The site on the helix-turn-helix type 3 domain protein of Candidatus Magnetomorum sp. HK-1 posed a mixed chemical problem. A loop bearing methionine and isoleucine led into a helix, and nearby, acidic side chains lay beside tyrosines. A binder had to cover the nonpolar groups without leaving buried charges or backbone amides unpaired.

Target sequence: MTSAQIQYELKRKGVSQKDIAKRCDVSATTISKVINHSMISHRIMKAIANAIDKDYKSVFSDYYENSV

Starting nanobody (VHH): QVQLVESGGGVVQPGRSLRLSCAASGSTSSIVDMGWYRQAPGKQRELVASIIVISGRKNYADSVKGRFTISRDNSKNTMYLQMNSLKPEDTAVYYCYARVANRIGPDLYLPENYWGQGTQVTVSS

Modelled complex:
Amino acid sequence: MTSAQIQYELKRKGVSQKDIAKRCDVSATTISKVINHSMISHRIMKAIANAIDKDYKSVFSDYYENSV
Amino acid sequence: QVQLVESGGGVVQPGRSLRLSCAASGSTSSIVDMGWYRQAPGKQRELVASIIVISGRKNYADSVKGRFTISRDNSKNTMYLQMNSLKPEDTAVYYCYARVANRIGPDLYLPENYWGQGTQVTVSS
Repeated sequence: MTSAQIQYELKRKGVSQKDIAKRCDVSATTISKVINHSMISHRIMKAIANAIDKDYKSVFSDYYENSV
Repeated sequence: QVQLVESGGGVVQPGRSLRLSCAASGSTSSIVDMGWYRQAPGKQRELVASIIVISGRKNYADSVKGRFTISRDNSKNTMYLQMNSLKPEDTAVYYCYARVANRIGPDLYLPENYWGQGTQVTVSS
């Protein structure tokens, strides 16, 4: 998914980047950087995908092999 | 660190084919994706094709779909661009790139782009 698509889904779910940042014990800036592909973190990518109720391997497909 | 070496550029007539190669060396296990950009004189550099290393997923610019094919040989860390049905508008310097995930923490990586030297492709009637 693109950064714009992820941000749209977060807004639709009523979840802020600050909420995810608190859950992950990181700054909101770190969440923004992971959404924009400026940083990579498997733990944070999973948290973002969970927040939008989608599979993390589908949301961040650049970093994961497709499951059969 | 990753080093990229391009080859296969040249001068060809319209309708002909060229195959570009990009050999990657160094810390290649951290490469997330590789691809080709091109830059014609007086124009901005544009994405031509890319391939995600782990999944093999490919992406193409609309202007090259159906004519260009990107591929990668994992065992040789070499990426290829097969360019068929070449047109004068394909004339550009073609740059290989690799996006590398540099580890900066236990589960934190900072992406960095590496570029080849460029190879000239000229399609002239």

All structures were modelled, and computation, not measurement, decided whether each substitution strengthened, weakened or maintained binding. Residues are numbered sequentially along each chain, not by an antibody scheme. Every substitution was in the nanobody, and each variant was compared with the working design, the best found up to that point.

The first variant carried A101S in CDR3, where the alanine only grazed the target's I40. It was predicted to impair binding severely, and no reliable complex emerged. So slight a contact did not explain the loss, though a hydroxyl might have disturbed the loop's own packing.

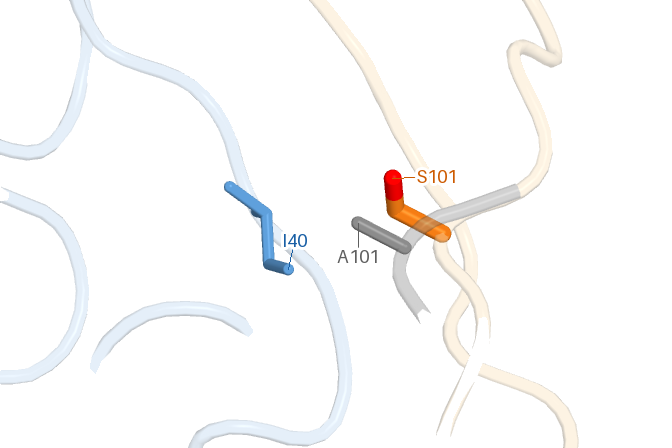
A101S is shown beside target I40, with the old side chain in gray, the new one in orange and the target in blue. The close-ups each come from a single predicted structure, whose polar contacts are dashed; the description keeps to bonds found in a majority of the models.

I54R and R99K came together. In CDR2, I54 rested against the target's Y63, Y64 and E65, while R99 in CDR3 formed a salt bridge with target D62 and a hydrogen bond to Y63. A much weaker binder was expected, and its placement was uncertain. Lysine keeps arginine's charge with fewer hydrogen-bond donors, but either substitution could have been responsible.

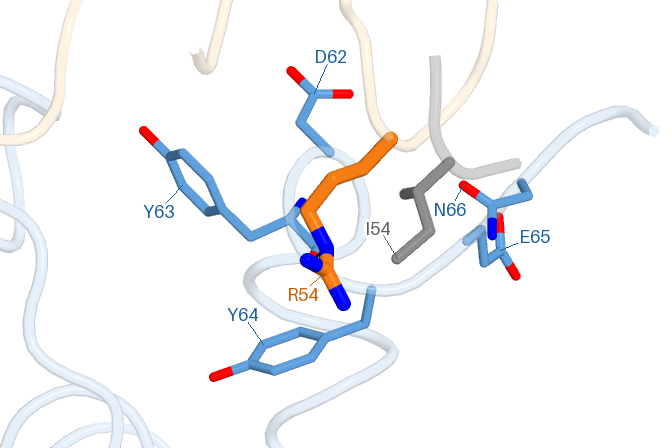
I54R is shown with target D62, Y63, Y64, E65 and N66.

Within CDR3, I104L was paired with D107N. I104 brushed the target's M39. D107 lay against target S41 and H42, hydrogen-bonded to S41 through both backbone and side chain, and bonded to the backbone of H42 and R43. Predicted binding fell sharply, leaving no dependable pose. Because H42 and R43 begin a helix, their amide groups may prefer a carboxylate to neutral asparagine, although D107N was not tested alone.

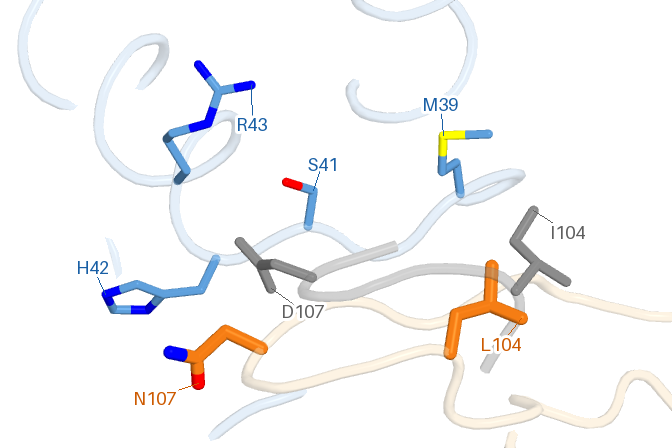
D107N and I104L appear with target M39, S41, H42 and R43.

R99Y replaced the arginine that linked the target's D62 and Y63. This substitution was predicted to impair binding greatly. The variant could not be placed with confidence, plausibly because tyrosine offers neither the charge nor the flexible, hydrogen-bonding reach of arginine.

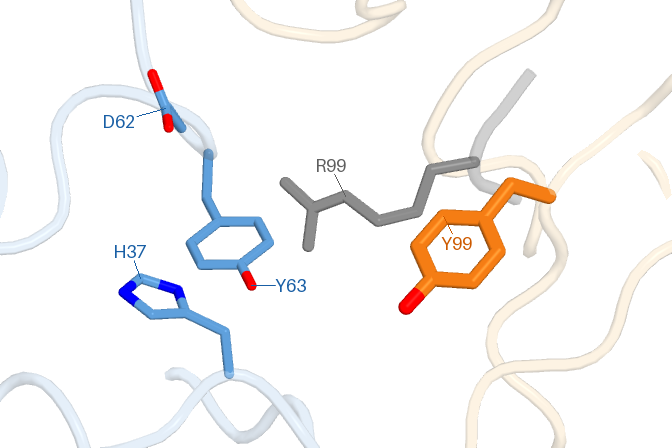
R99Y is drawn with target H37, D62 and Y63.

I54R was next combined with Y109M in CDR3. I54 touched target Y63 through E65, and Y109 lay against the target's I40, the two backbones joined by a hydrogen bond. The pair was expected to make a far weaker binder. No credible complex formed, and the two effects could not be separated.

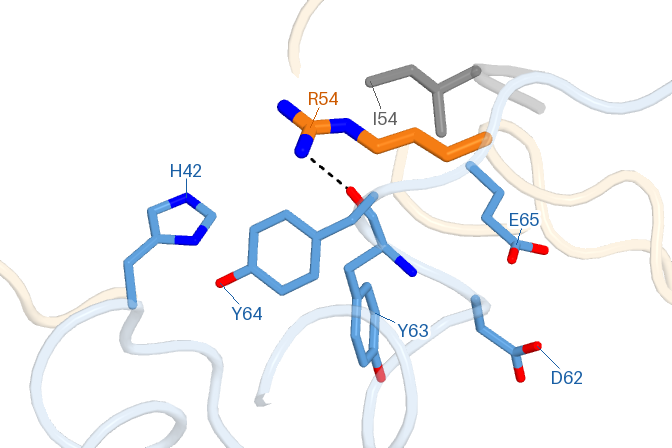
I54R appears with target H42, D62, Y63, Y64 and E65.

R99H put an imidazole where arginine had engaged the target's D62 and Y63. A large loss of binding was predicted, with no settled pose. Histidine is shorter and mostly neutral, so this result and R99Y both suggested a need for arginine's length or charge.

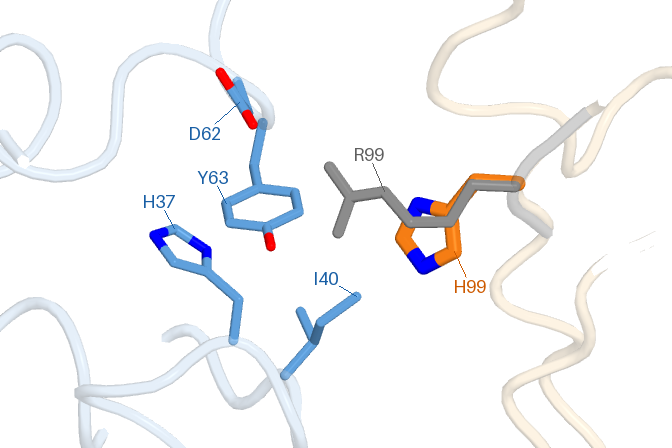
R99H is overlaid on the earlier design's pose, with target H37, I40, D62 and Y63.

L108I and Y109K altered CDR3 neighbours that contacted the target's M39 and I40, respectively. Together they were predicted to impair binding badly, and the interface became indeterminate. Charged lysine would be a poor partner for nonpolar I40, but this variant alone could not establish the cause.

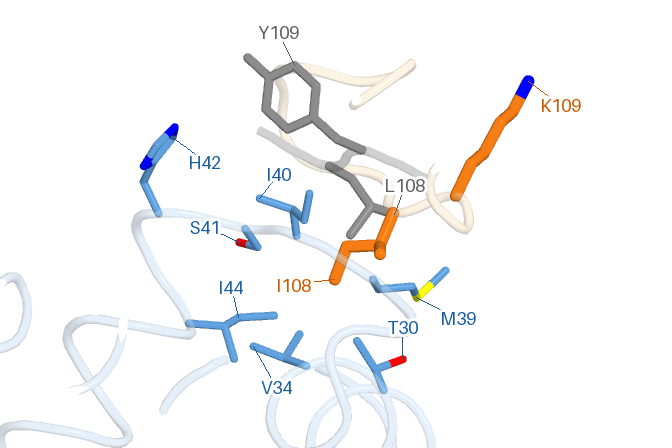
L108I and Y109K are overlaid on the earlier design's pose, with target T30, V34, M39, I40, S41, H42 and I44.

I52L and D107S changed a CDR2 residue touching the target's D62 and the aspartate bonded to target S41 through R43. The variant was expected to bind much more weakly. It had no trustworthy pose; losing the carboxylate was a plausible cause, though I52L may have contributed.

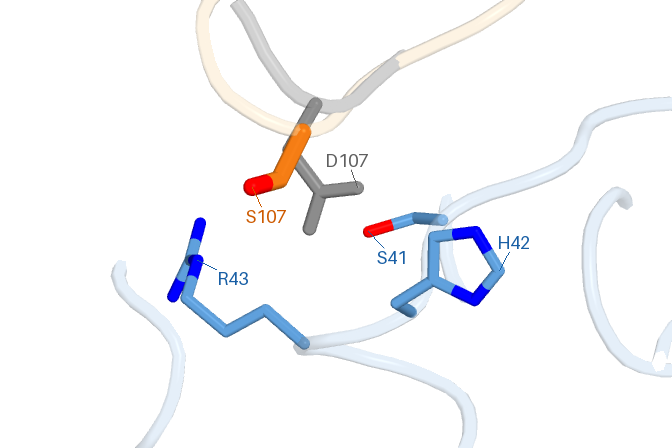
D107S is shown with target S41, H42 and R43.

L108I was then tried alone, at the leucine resting on the target's M39. Predicted binding was essentially unchanged, and the substitution was not kept. Isoleucine still contacted M39, which pointed to Y109K, alone or in combination, as the problem in the earlier pair.

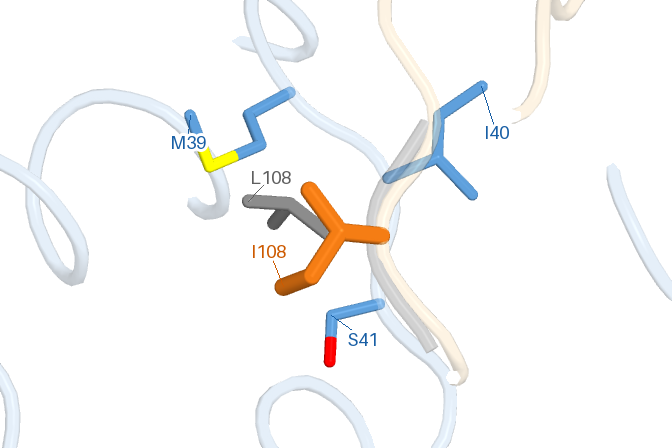
L108I appears with target M39, I40 and S41.

D107G removed the side chain that met the target's S41, H42 and R43. It was predicted to impair binding drastically, and no convincing complex remained. This isolated position 107 as important, probably for its bonds to the helix end, though glycine may also have loosened CDR3.

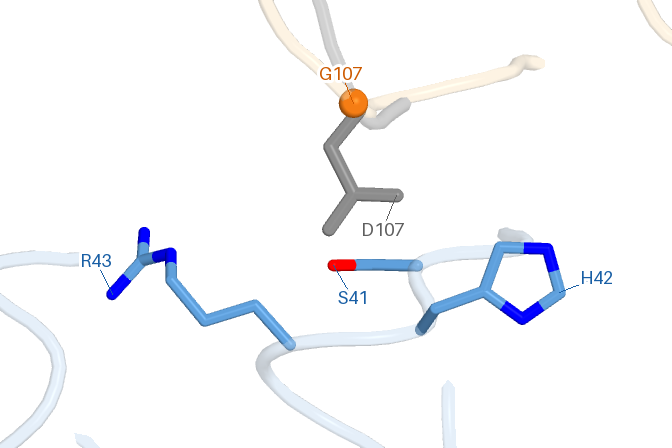
D107G is drawn with target S41, H42 and R43.

P111L replaced a CDR3 proline that sat against the target's S38 and I40. The substitution was predicted to improve binding and entered the working design. Leucine kept both contacts, reached target Y63 and made a backbone-to-backbone hydrogen bond with S38. Proline lacks an amide hydrogen, so the gain probably came from freeing the backbone to pair with the target loop, helped by the added packing.

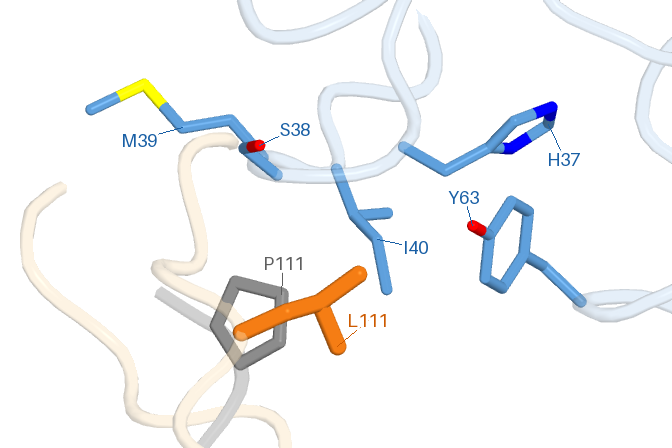
P111L is shown with target H37, S38, M39, I40 and Y63.

On this background, Y109V and L111Y changed the residues whose backbones paired with the target's I40 and S38. Both also packed against I40, and L111 against target S38 and Y63. A far weaker binder was expected, with no well-defined pose. Backbone pairing may depend on side-chain fit, with valine too small, tyrosine too bulky, or both.

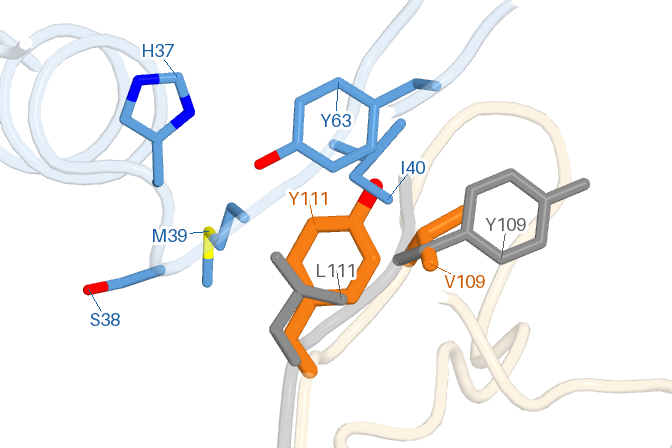
L111Y and Y109V are overlaid on the earlier design's pose, with target H37, S38, M39, I40 and Y63.

L108Y put an aromatic ring in place of the leucine on the target's M39. Binding was predicted to stay about level, so leucine remained. Tyrosine instead lay against target S41 and hydrogen-bonded to R43, apparently trading one contact for others of similar worth.

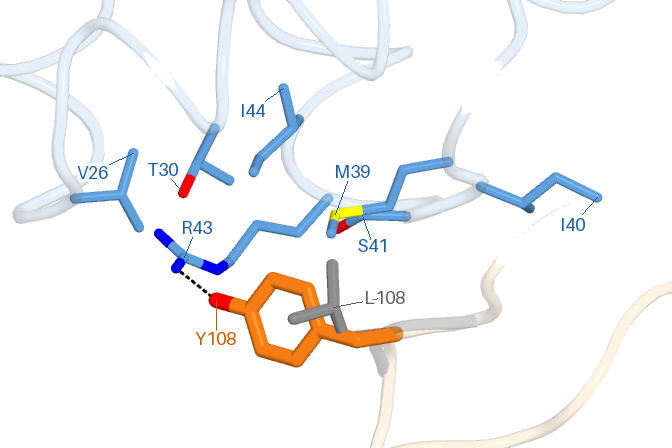
L108Y appears with target V26, T30, M39, I40, S41, R43 and I44.

D107T exchanged the aspartate bonded to target S41, H42 and R43 for a branched alcohol. It was predicted to impair binding. Threonine only skimmed the target's I40, S41 and H42, and the hydrogen bonds were gone, suggesting that a hydroxyl could not stand in for the carboxylate at the helix end.

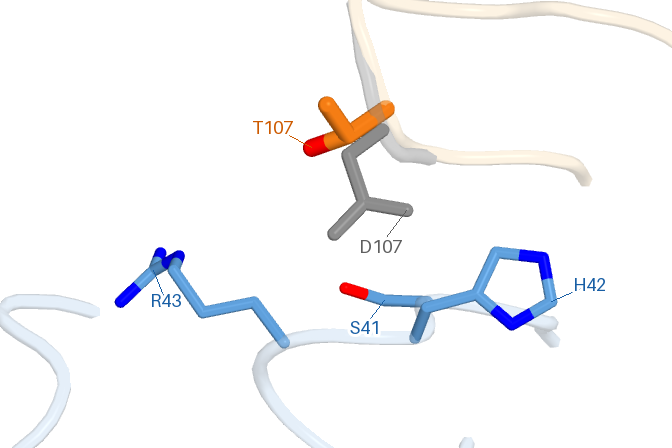
D107T is drawn with target S41, H42 and R43.

L110F enlarged another CDR3 leucine in contact with the target's M39. The variant was expected to bind about equally well and was set aside. Phenylalanine met the same methionine, and its extra bulk seemed to add nothing.

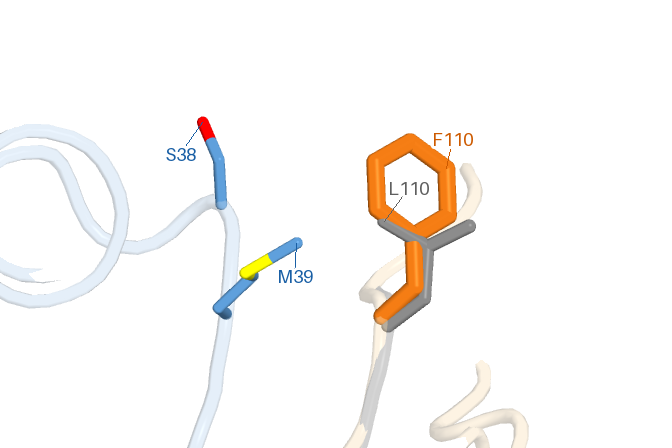
L110F is shown with target S38 and M39.

L108F also changed a leucine lying on the target's M39. No appreciable change in binding was predicted, and the working design stood. Phenylalanine covered target M39, S41 and I44, but the nanobody's L110 lost its own contact with M39, which may have cancelled the gain.

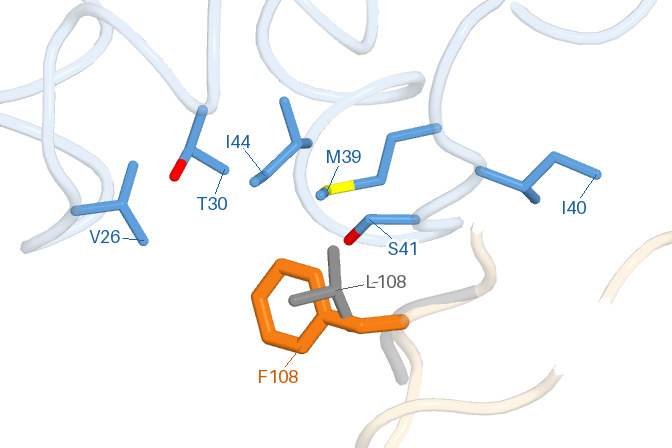
L108F appears with target V26, T30, M39, I40, S41 and I44.

I52Q introduced an amide where isoleucine had pressed against the target's D62. This variant was expected to be a stronger binder, and Q52 was carried forward with L111. Glutamine still touched D62, and the nanobody's S55 now contacted and hydrogen-bonded to that aspartate, while L111 lost contact with target Y63. A polar neighbour probably suited the carboxylate better and let CDR2 settle around it.

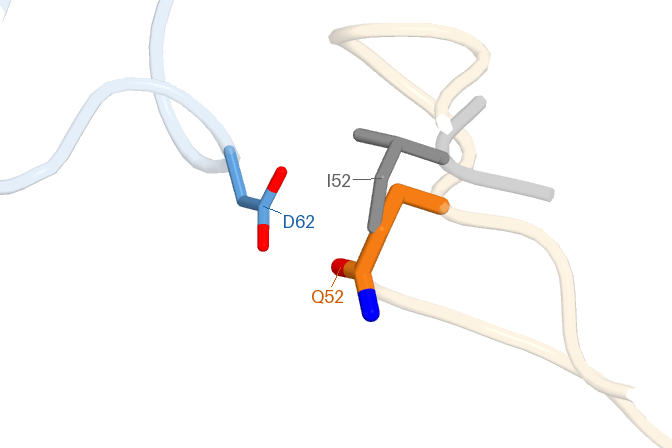
I52Q is drawn with target D62.

I54R was then paired with L108M. I54 lay against the target's Y63, Y64 and E65, whereas L108 by now made only glancing contact with target T30, M39, I40 and S41. The pair was predicted to improve binding, and both were kept. Arginine rested on Y63 and Y64, without a salt bridge to E65, and methionine packed against M39. The nanobody's S55 lost its hydrogen bond to target D62, and L110 its contact with M39. Arginine suits aromatic surfaces and flexible methionine adapts to nonpolar ones, but neither could be credited alone. The earlier losses with I54R may therefore have reflected its partners, R99K and Y109M, or the different background.

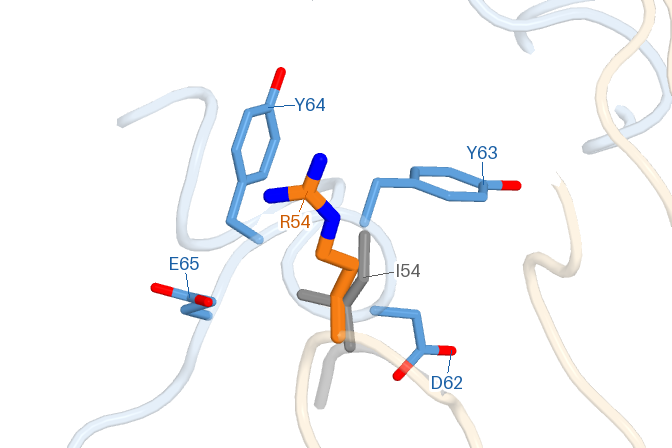
I54R is shown with target D62, Y63, Y64 and E65.

The best design overall carried I52Q, I54R, L108M and P111L. Its interface was modelled with confidence, and it was expected to be a far stronger binder than the starting nanobody.

Final sequence: QVQLVESGGGVVQPGRSLRLSCAASGSTSSIVDMGWYRQAPGKQRELVASIQVRSGRKNYADSVKGRFTISRDNSKNTMYLQMNSLKPEDTAVYYCYARVANRIGPDMYLLENYWGQGTQVTVSS

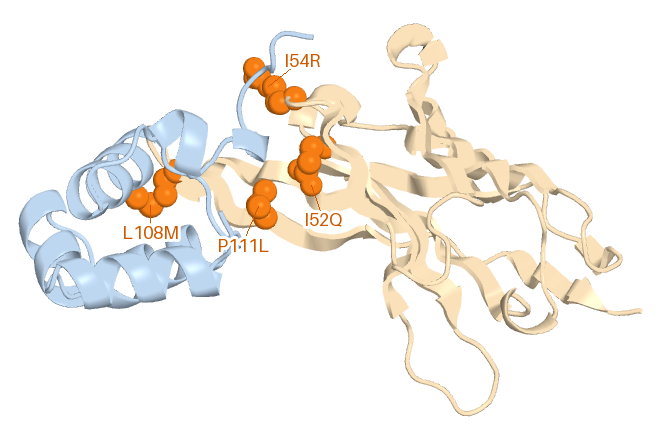
The whole final complex is shown with the target in pale blue, the nanobody in pale orange and the side chains that differ from the start as orange spheres.

Against this target, the predictions favored a CDR3 that runs along the loop from target S38 to S41 and pairs with its backbone. Binder position 107 was best as aspartate, facing the helix start at target H42 and R43; every variant that replaced it fared worse. Tyrosine at 109 and leucine at 111 combined backbone hydrogen bonds with packing on target I40, although 109 was never varied alone. Positions 108 and 110, near target M39, tolerated other hydrophobic side chains, but aromatic bulk brought no predicted gain.

In CDR2, the predictions favored polar company for the target's D62, supplied by Q52, S55 and a salt bridge from the unvaried R57. Arginine at 54 fitted against the target's tyrosines, at least alongside M108. They also favored keeping the binder's R99, though its role was less certain, since in the final complex it bonded to the backbone of target H37 instead of D62 and Y63. The choices to avoid were neutral residues at 107, aromatic rings at 99, serine at 101, proline at 111 and probably lysine at 109.